The starting design is a 105-residue helical minibinder against human UPF0696 protein C11orf68.

Starting design: TEDEVRKLFEKLIKLFERAMKRVEELLKKAEEAAKNGDTETAEKYLEEAKYLALKARLIIWILKELAEETGNEEFKRMAEEAKRIIEEAEKRLKEVEEKVKEARS

Target: EDGFTAEHLAAEAMAADMDPWLVFDARTTPATELDAWLAKYPPSQVTRYGDPGSPNSEPVGWIAVYGQGYSPNSGDVQGLQAAWEALQTSGRPITPGTLRQLAITHHVLSGKWLMHLAPGFKLDHAWAGIARAVVEGQLQVAKVSPRAKEGGRQVICVYTDDFTDRLGVLEADSAIRAAGIKCLLTYKPDVYTYLGIYRANRWHLCPTLYESRFQLGGSARGSRVLDRANNVELT

A model of the two together, with the target as the first chain:
Amino acid sequence: EDGFTAEHLAAEAMAADMDPWLVFDARTTPATELDAWLAKYPPSQVTRYGDPGSPNSEPVGWIAVYGQGYSPNSGDVQGLQAAWEALQTSGRPITPGTLRQLAITHHVLSGKWLMHLAPGFKLDHAWAGIARAVVEGQLQVAKVSPRAKEGGRQVICVYTDDFTDRLGVLEADSAIRAAGIKCLLTYKPDVYTYLGIYRANRWHLCPTLYESRFQLGGSARGSRVLDRANNVELT
Amino acid sequence: TEDEVRKLFEKLIKLFERAMKRVEELLKKAEEAAKNGDTETAEKYLEEAKYLALKARLIIWILKELAEETGNEEFKRMAEEAKRIIEEAEKRLKEVEEKVKEARS
């Protein structure tokens, strides 16, 4: 009936980006304050728009933790968008290789591991583990969505600085697993986000580049990671 | 339905307006910081303004797709007006960027 699901998701993402964020910034805040901050703002209790009885009275777009080594660098996003517009009118085919080359050319290389969890103890525990890994330096930056009114799943995003650096992406996966996280992880390069390319897009591009599944027993890595573009196991 | 599309379009227009107001505020803050010799702060405000302007361009792309899919001429005119607004803001972004560079030199 409403064939505009991707457009609604884009609008909500835009609103969240512009609403206030709750941030623990290890670059300016001692690590000893992290546990108190986590107790004050568990993601299952922080509400998107603020409710009586929640820890927040105003809208919250994201809850984030920045590591000591975090240095934001989005790359040449303006040049990326201009090249993308030109390419769309050129008549040339648009493929996953096209997006990869655009990202490399314009230095828009960051990406993120994603996990989706229902509100509650499991989400709050997973977030706390990720936040500690960021502050301890095993990860650089993470964010988690606040609780929506309808109680749907929330998302934790764990960022890496170069999706083409497979070792770096795998190291982040390992750090996530070391925090005790066993759910499915999917990896999306930021280039897709900056170009507004969602799952349902006219070029049939798949924004999920890698998939990580927890692996019980036997494996030194703790997970099995698949390259979705080439259908090749990386581990 | 036409009512659902209109509501989505109006929501996107409000987000675009909100983004553009914030871009203007950030550019003023960047100019003030540069005037006071605090070029690091000026650069941080400028980078945030650039980011929001790029997000606003994504909103315009969505508005154009909605106008095309529905054939609604009012939506088309509103999307073109938004495009003119962002183009003017991007010009101002470049002007402020040059002022910040001059202050650092």
């Amino acid at each position: 009936e409403d064939g505009f699901t991707a457009e609604h998701l884009a609008a909500e993402a835009m609103a969240a980006d512009m609403d206030p964020w709750l941030v623990f910034d290890a670059r300016t805040t001692p690590a000893t304050e992290l546990d108190a901050w986590l107790a004050k703002y568990p993601p299952s209790q922080v509400t998107r728009y603020g409710d009586p009885g929640s820890p927040n009275s105003e809208p919250v777009g994201w809850i984030a933790v920045y590591g000591q080594g975090y240095s934001p660098n989005s790359g040449d996003v303006q040049g990326l968008q201009a090249a993308w517009e030109a390419l769309q009118t050129s008549g040339r085919p648009i493929t996953p290789g096209t997006l990869r080359q655009l990202a490399i050319t314009h230095h828009v290389l960051s990406g993120k591991w994603l996990m989706h969890l229902a509100p509650g103890f499991k989400l709050d525990h997973a977030w706390a583990g990720i936040a500690r890994a960021v502050v301890e330096g095993q990860l650089q930056v993470a964010k988690v969505s606040p609780r929506a009114k309808e109680g749907g799943r929330q998302v934790i995003c764990v960022y890496t600085d170069d999706f083409t650096d497979r070792l770096g992406v795998l190291e982040a996966d390992s750090a996530i697993r070391a925090a005790g996280i066993k759910c499915l992880l999917t990896y999306k390069p930021d280039v897709y986000t900056y170009l507004g390319i969602y799952r349902a897009n006219r070029w049939h591009l798949c924004p999920t580049l890698y998939e990580s599944r927890f692996q019980l027993g036997g494996s030194a890595r703790g997970s099995r990671v698949l390259d979705r573009a080439n259908n090749v196991e990386l581990t | 339905t036409e009512d659902e599309v209109r509501k989505l379009f109006e929501k996107l227009i409000k987000l675009f307006e909100r983004a553009m107001k914030r871009v203007e505020e950030l550019l003023k803050k960047a100019e003030e910081a540069a005037k006071n010799g605090d070029t690091e702060t000026a650069e941080k405000y400028l980078e945030e303004a650039k980011y929001l302007a790029l997000k606003a361009r994504l909103i315009i792309w969505i508005l154009k797709e909605l106008a095309e899919e529905t054939g609604n001429e009012e939506f088309k005119r509103m999307a073109e007006e938004a495009k003119r607004i962002i183009e003017e803001a991007e010009k101002r972004l470049k002007e402020v960027e040059e002022k910040v560079k001059e202050a650092r030199s």

All structures and binding effects described here are computed predictions, not measurements.

The binder's first helix lays V5, L8, L12 and L15 along the target from F4 to M18. Its second helix sets L54, L58 and I59 against a patch that includes target M14, V77, Y194 and L195. Binder R18, K55 and E65 form salt bridges with target D19, D17 and R202. Each variant is compared with the baseline, the best design so far, and swap positions always refer to the binder.

In what direction, if any, would E to L at position 47 and W to Y at position 61 move binding?

Prediction: No direction; it stays about level. On the second helix, position 47 makes no lasting contact either way. Where W61 only grazes the target, Y61 hydrogen-bonds to target E85 and the Q81 backbone. The salt bridge to target R202 disappears, perhaps offsetting this. The baseline stands.

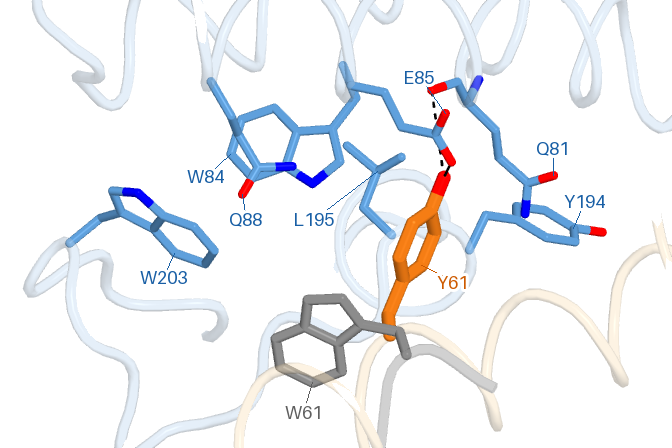
W to Y at position 61, with the old side chain gray, the new one orange and target residues, including Q81, E85 and L195, blue. In every panel, a dashed line is a polar contact in that particular model; only those that persist from model to model count as bonds in the text.

What happens to binding with W to Y at position 61 and I to L at position 62?

Prediction: Nothing really; it is roughly unchanged. Y61 now hydrogen-bonds to target W84, and its neighbor at 62 leaves target E7 for M14 and Y198. The new partners bring no clear gain, and neither swap is kept.

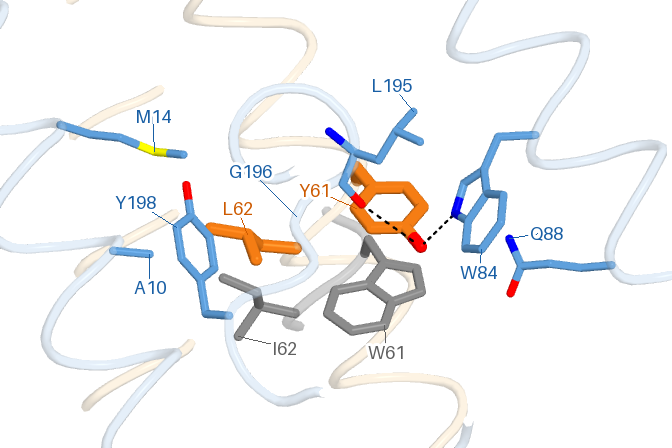
W to Y at position 61 and I to L at position 62, with target M14, W84 and Y198.

Is this binder improved by Y to W at position 51 and W to Y at position 61?

Prediction: It appears so, and this becomes the baseline. The ring at 51, on the second helix, moves from target Y194 to D17. Y61 nestles against target Q81, W84, E85 and L195, hydrogen-bonding to Q81 and E85. Since Y61 brings no gain in the earlier pairings, the larger ring at 51 plausibly contributes.

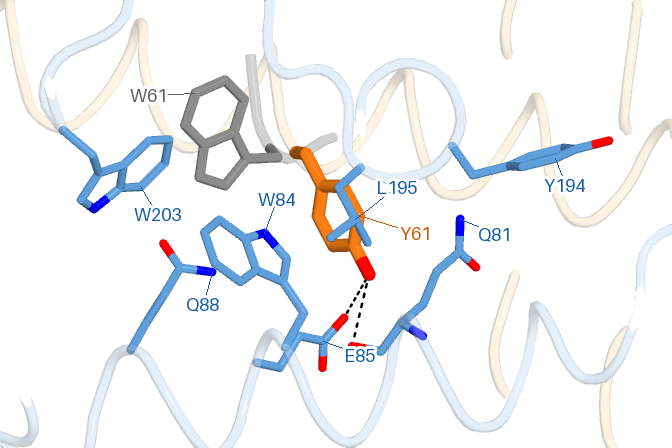
W to Y at position 61, with target Q81, W84, E85 and L195.

Which way, if any, would W to Y at position 51 and E to M at position 90 move binding?

Prediction: Downward. Y51 hydrogen-bonds to target D17, and M90, on the third helix, rests against target Q78, which E90 only brushes. These added contacts do not explain the decline. The baseline holds.

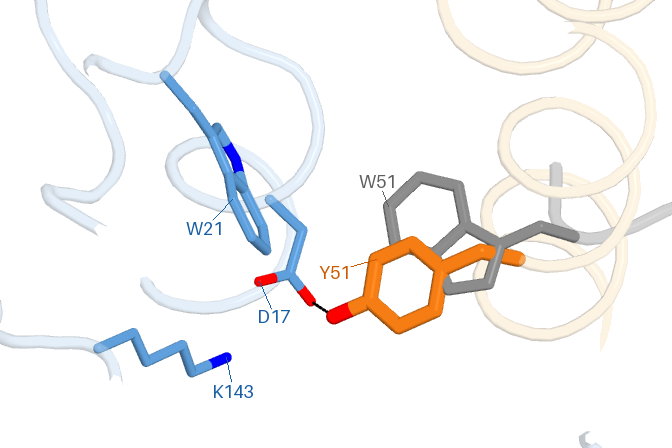
W to Y at position 51, with target D17, W21 and K143.

What happens if we go with W to Y at position 51 and Y to F at position 61?

Prediction: Binding gets weaker. Y51 still meets target D17. F61, lacking a hydroxyl, loses the hydrogen bonds to target Q81 and E85, and it also leaves L195. The effects of the swaps cannot be separated, and both are dropped.

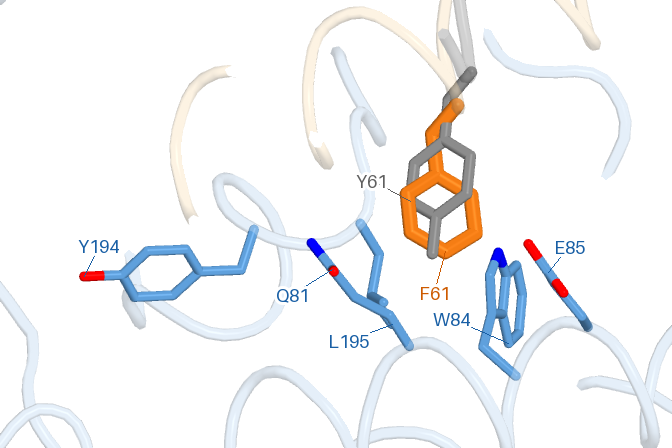
Y to F at position 61, with target Q81, W84 and E85.

Is the binder improved by K to L at position 50 and W to Y at position 51?

Prediction: It appears not; binding worsens. K50 has no stable partner and L50 only skims target Q78, while Y51 largely loses tryptophan's contact with target D17. The smaller ring may be the cost. Neither swap is kept.

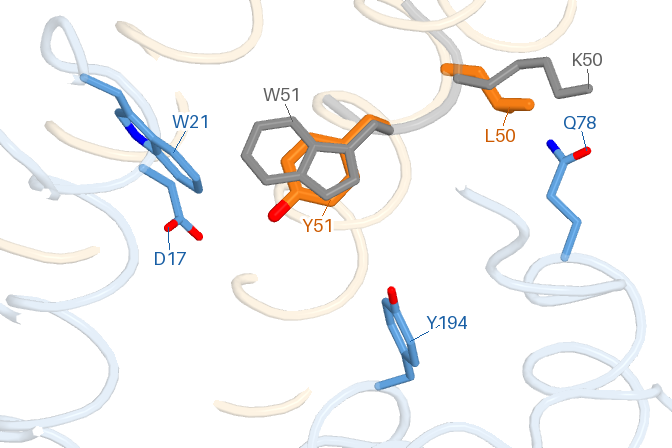
K to L at position 50 and W to Y at position 51, with target D17, Q78 and Y194.

In what direction, if any, would W to Y at position 51 and E to R at position 90 move binding?

Prediction: Slightly downward, so the baseline stays. Y51 hydrogen-bonds to target D17 and touches Y194, while position 90 hardly reaches target Q78 with either charge. Four weaker variants share the loss of W51, suggesting that tryptophan's broader surface helps here.

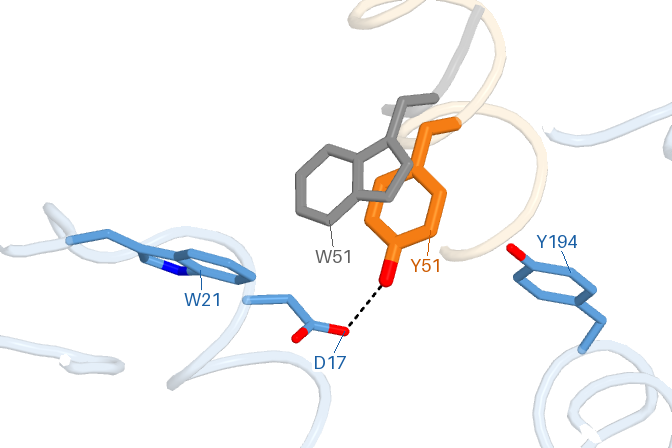
W to Y at position 51, with target D17, W21 and Y194.

What happens to binding with L to I at positions 8, 54 and 58, plus W to Y at position 51?

Prediction: It improves greatly, and all four swaps enter the baseline. I8 adds target F4 to its contacts. I54 keeps target V77, adds Q78 and Y194, and makes a backbone hydrogen bond with Q81. I58 keeps target M14 and Y194 but leaves L195, while Y51 scarcely meets target D17. Isoleucine branches nearer the backbone than leucine and may fit this surface better, though no single swap can claim the gain.

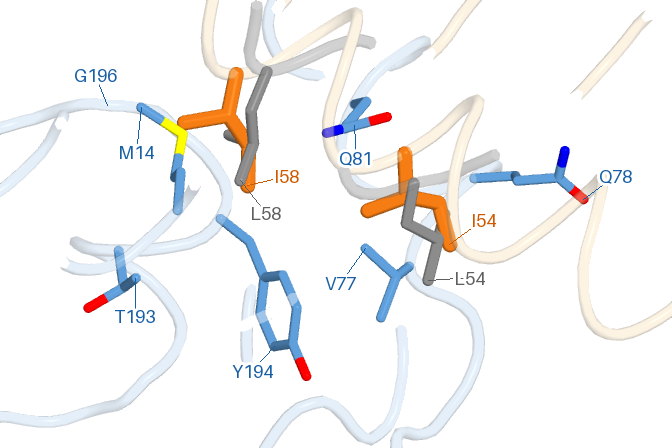
L to I at positions 54 and 58, with target M14, V77, Q78, Q81 and Y194.

Is this binder improved by I to L at position 8 and E to Q at position 65?

Prediction: It appears not; little changes, and the baseline stands. L8 lets go of target F4. Neutral Q65 trades the salt bridge with target R202 for hydrogen bonds to target E7 and the A200 backbone. Unless these effects cancel, the preceding gain probably owes more to positions 54 and 58 than to 8.

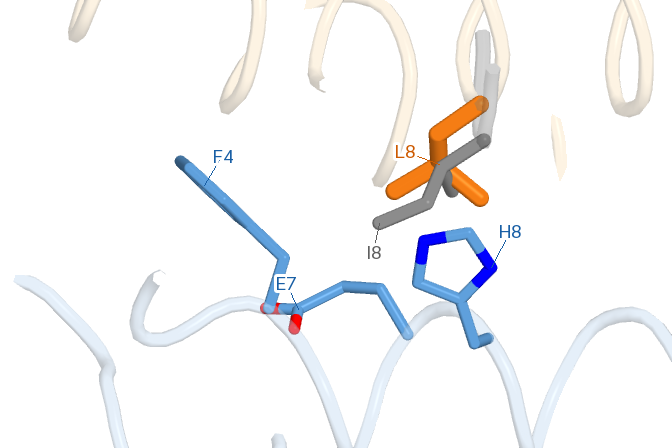
I to L at position 8, with target F4, E7 and H8.

Which way, if any, would A to M at position 19 and Y to W at position 51 move binding?

Prediction: Slightly upward, and both swaps join the baseline. On the first helix, methionine reaches target M14 as well as the M18 that alanine touches. W51 lies against target S74, V77 and Y194, where Y51 merely brushes target D17. Either larger side chain could help by covering more nonpolar surface.

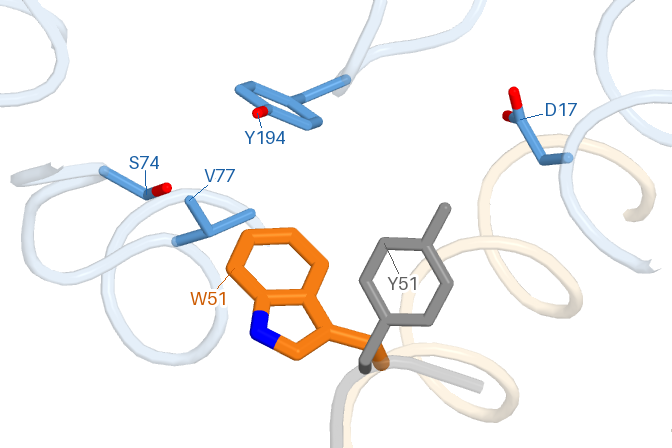
Y to W at position 51, with target D17, S74, V77 and Y194.

What happens to binding with E to A at position 4 and E to Q at position 69?

Prediction: It is roughly unchanged. A4 keeps target F4 but leaves D2, and Q69 loosens its contact with target F4. Removing an acid near D2 should ease repulsion, yet no benefit shows, perhaps because binder R18 and R22 lose contact with target M18. The baseline holds.

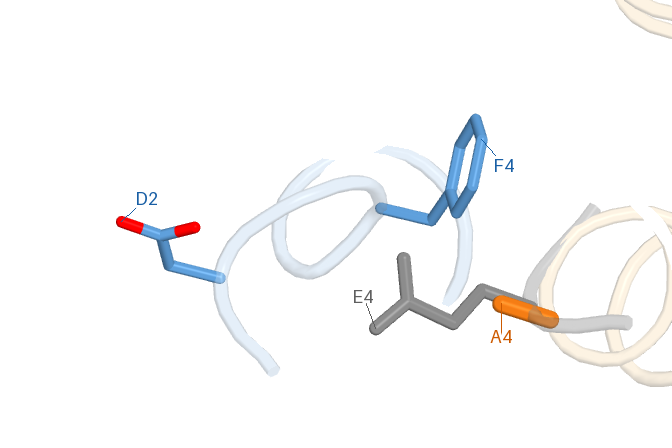
E to A at position 4, with target D2 and F4.

Is the binder improved by E to A at position 4 and K to E at position 7?

Prediction: It appears not; binding is much the same. A4 again leaves target D2. Glutamate at 7 meets target H8, whereas lysine has no regular partner. This end of the first helix seems tolerant of charge changes. Neither swap is kept.

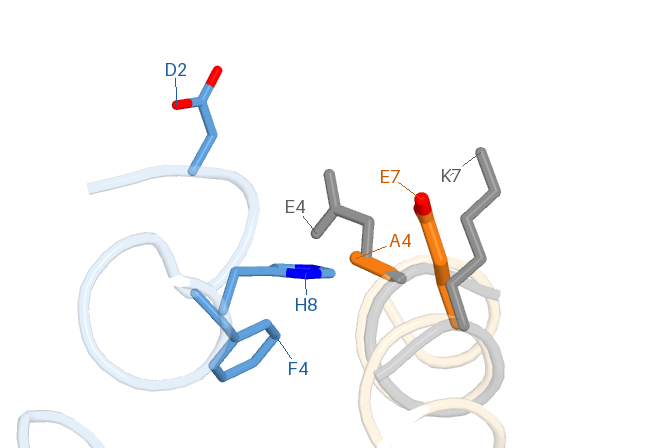
E to A at position 4 and K to E at position 7, with target D2, F4 and H8.

In what direction, if any, would K to E at position 7 and E to Q at position 69 move binding?

Prediction: No real direction, so the baseline stays put. The new glutamate again touches target H8, and position 69 exchanges contact with target F4 for a hydrogen bond to the A200 backbone. Such polar contacts may gain little over contact with water.

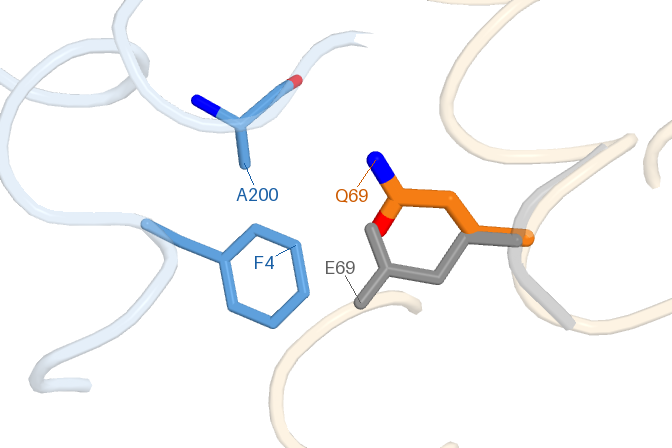
E to Q at position 69, with target F4 and A200.

What happens to binding if we go with Y to N at position 61?

Prediction: Very little. Asparagine gives up target Q81, W84 and E85, but stays against L195 and hydrogen-bonds to its backbone. Binder K64 and K83 gain salt bridges to target E85, which may compensate. The ring appears dispensable here, although the baseline retains it.

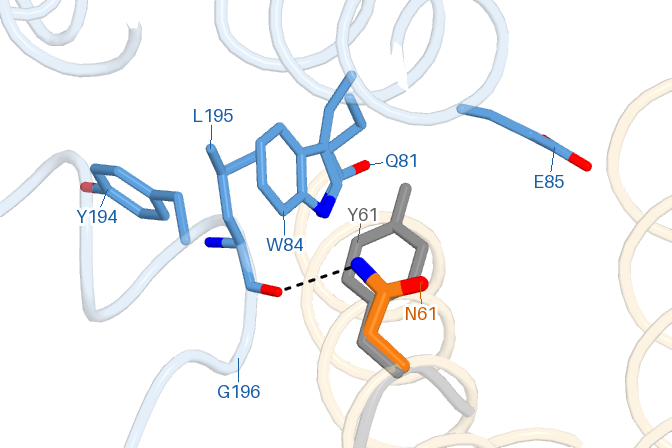
Y to N at position 61, with target Q81, W84, E85 and L195.

Is this binder improved by I to L at position 8, M to A at position 19 and W to Y at position 51?

Prediction: It appears not; binding worsens slightly. L8 picks up target F4 this time, but A19 loses target M14, and Y51 leaves target S74, V77 and Y194. This fits a modest benefit from the larger pair at 19 and 51, and the baseline stands.

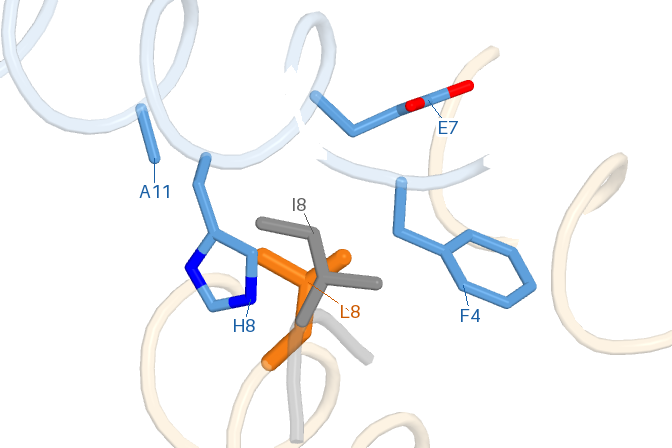
I to L at position 8, with target F4, E7, H8 and A11.

The best design, from the tenth variant, carries I8, M19, W51, I54, I58 and Y61 and is predicted to bind far better than the start.

Final design: TEDEVRKIFEKLIKLFERMMKRVEELLKKAEEAAKNGDTETAEKYLEEAKWLAIKARIIIYILKELAEETGNEEFKRMAEEAKRIIEEAEKRLKEVEEKVKEARS

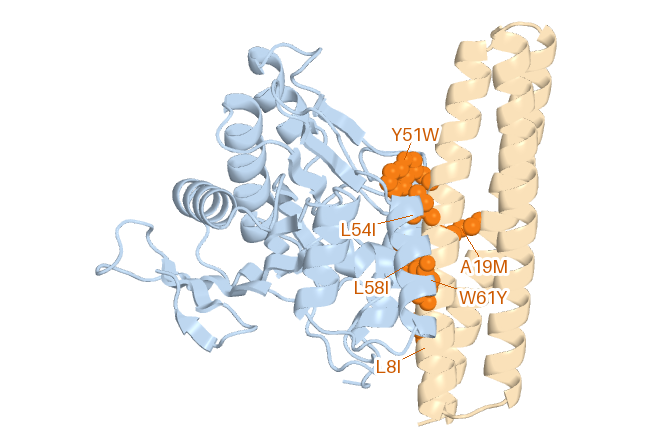
The final complex, with the target pale blue, the binder pale orange and side chains that differ from the start as orange spheres.

Against this target, the predictions favor a closely fitted nonpolar face on two helices. Binder positions 8, 12, 15 and 19 follow the target helix from E7 to M18, with leucine or isoleucine apparently acceptable at 8. Isoleucines at 54 and 58, part of the largest gain, cover target M14, V77 and Y194. Tryptophan at 51 with methionine at 19 adds a little more.

Around this face, binder K55, R57 and E65 pair with target D17, E85 and R202, although glutamine seems tolerated at 65. Position 61 accepts tyrosine or asparagine, both able to hydrogen-bond to the target backbone. The predictions generally disfavor shrinking W51 to tyrosine, and show no reward for the tested charge changes at 4, 7 and 69 or for variants that add nonpolar side chains at the outlying positions 47, 50 and 90.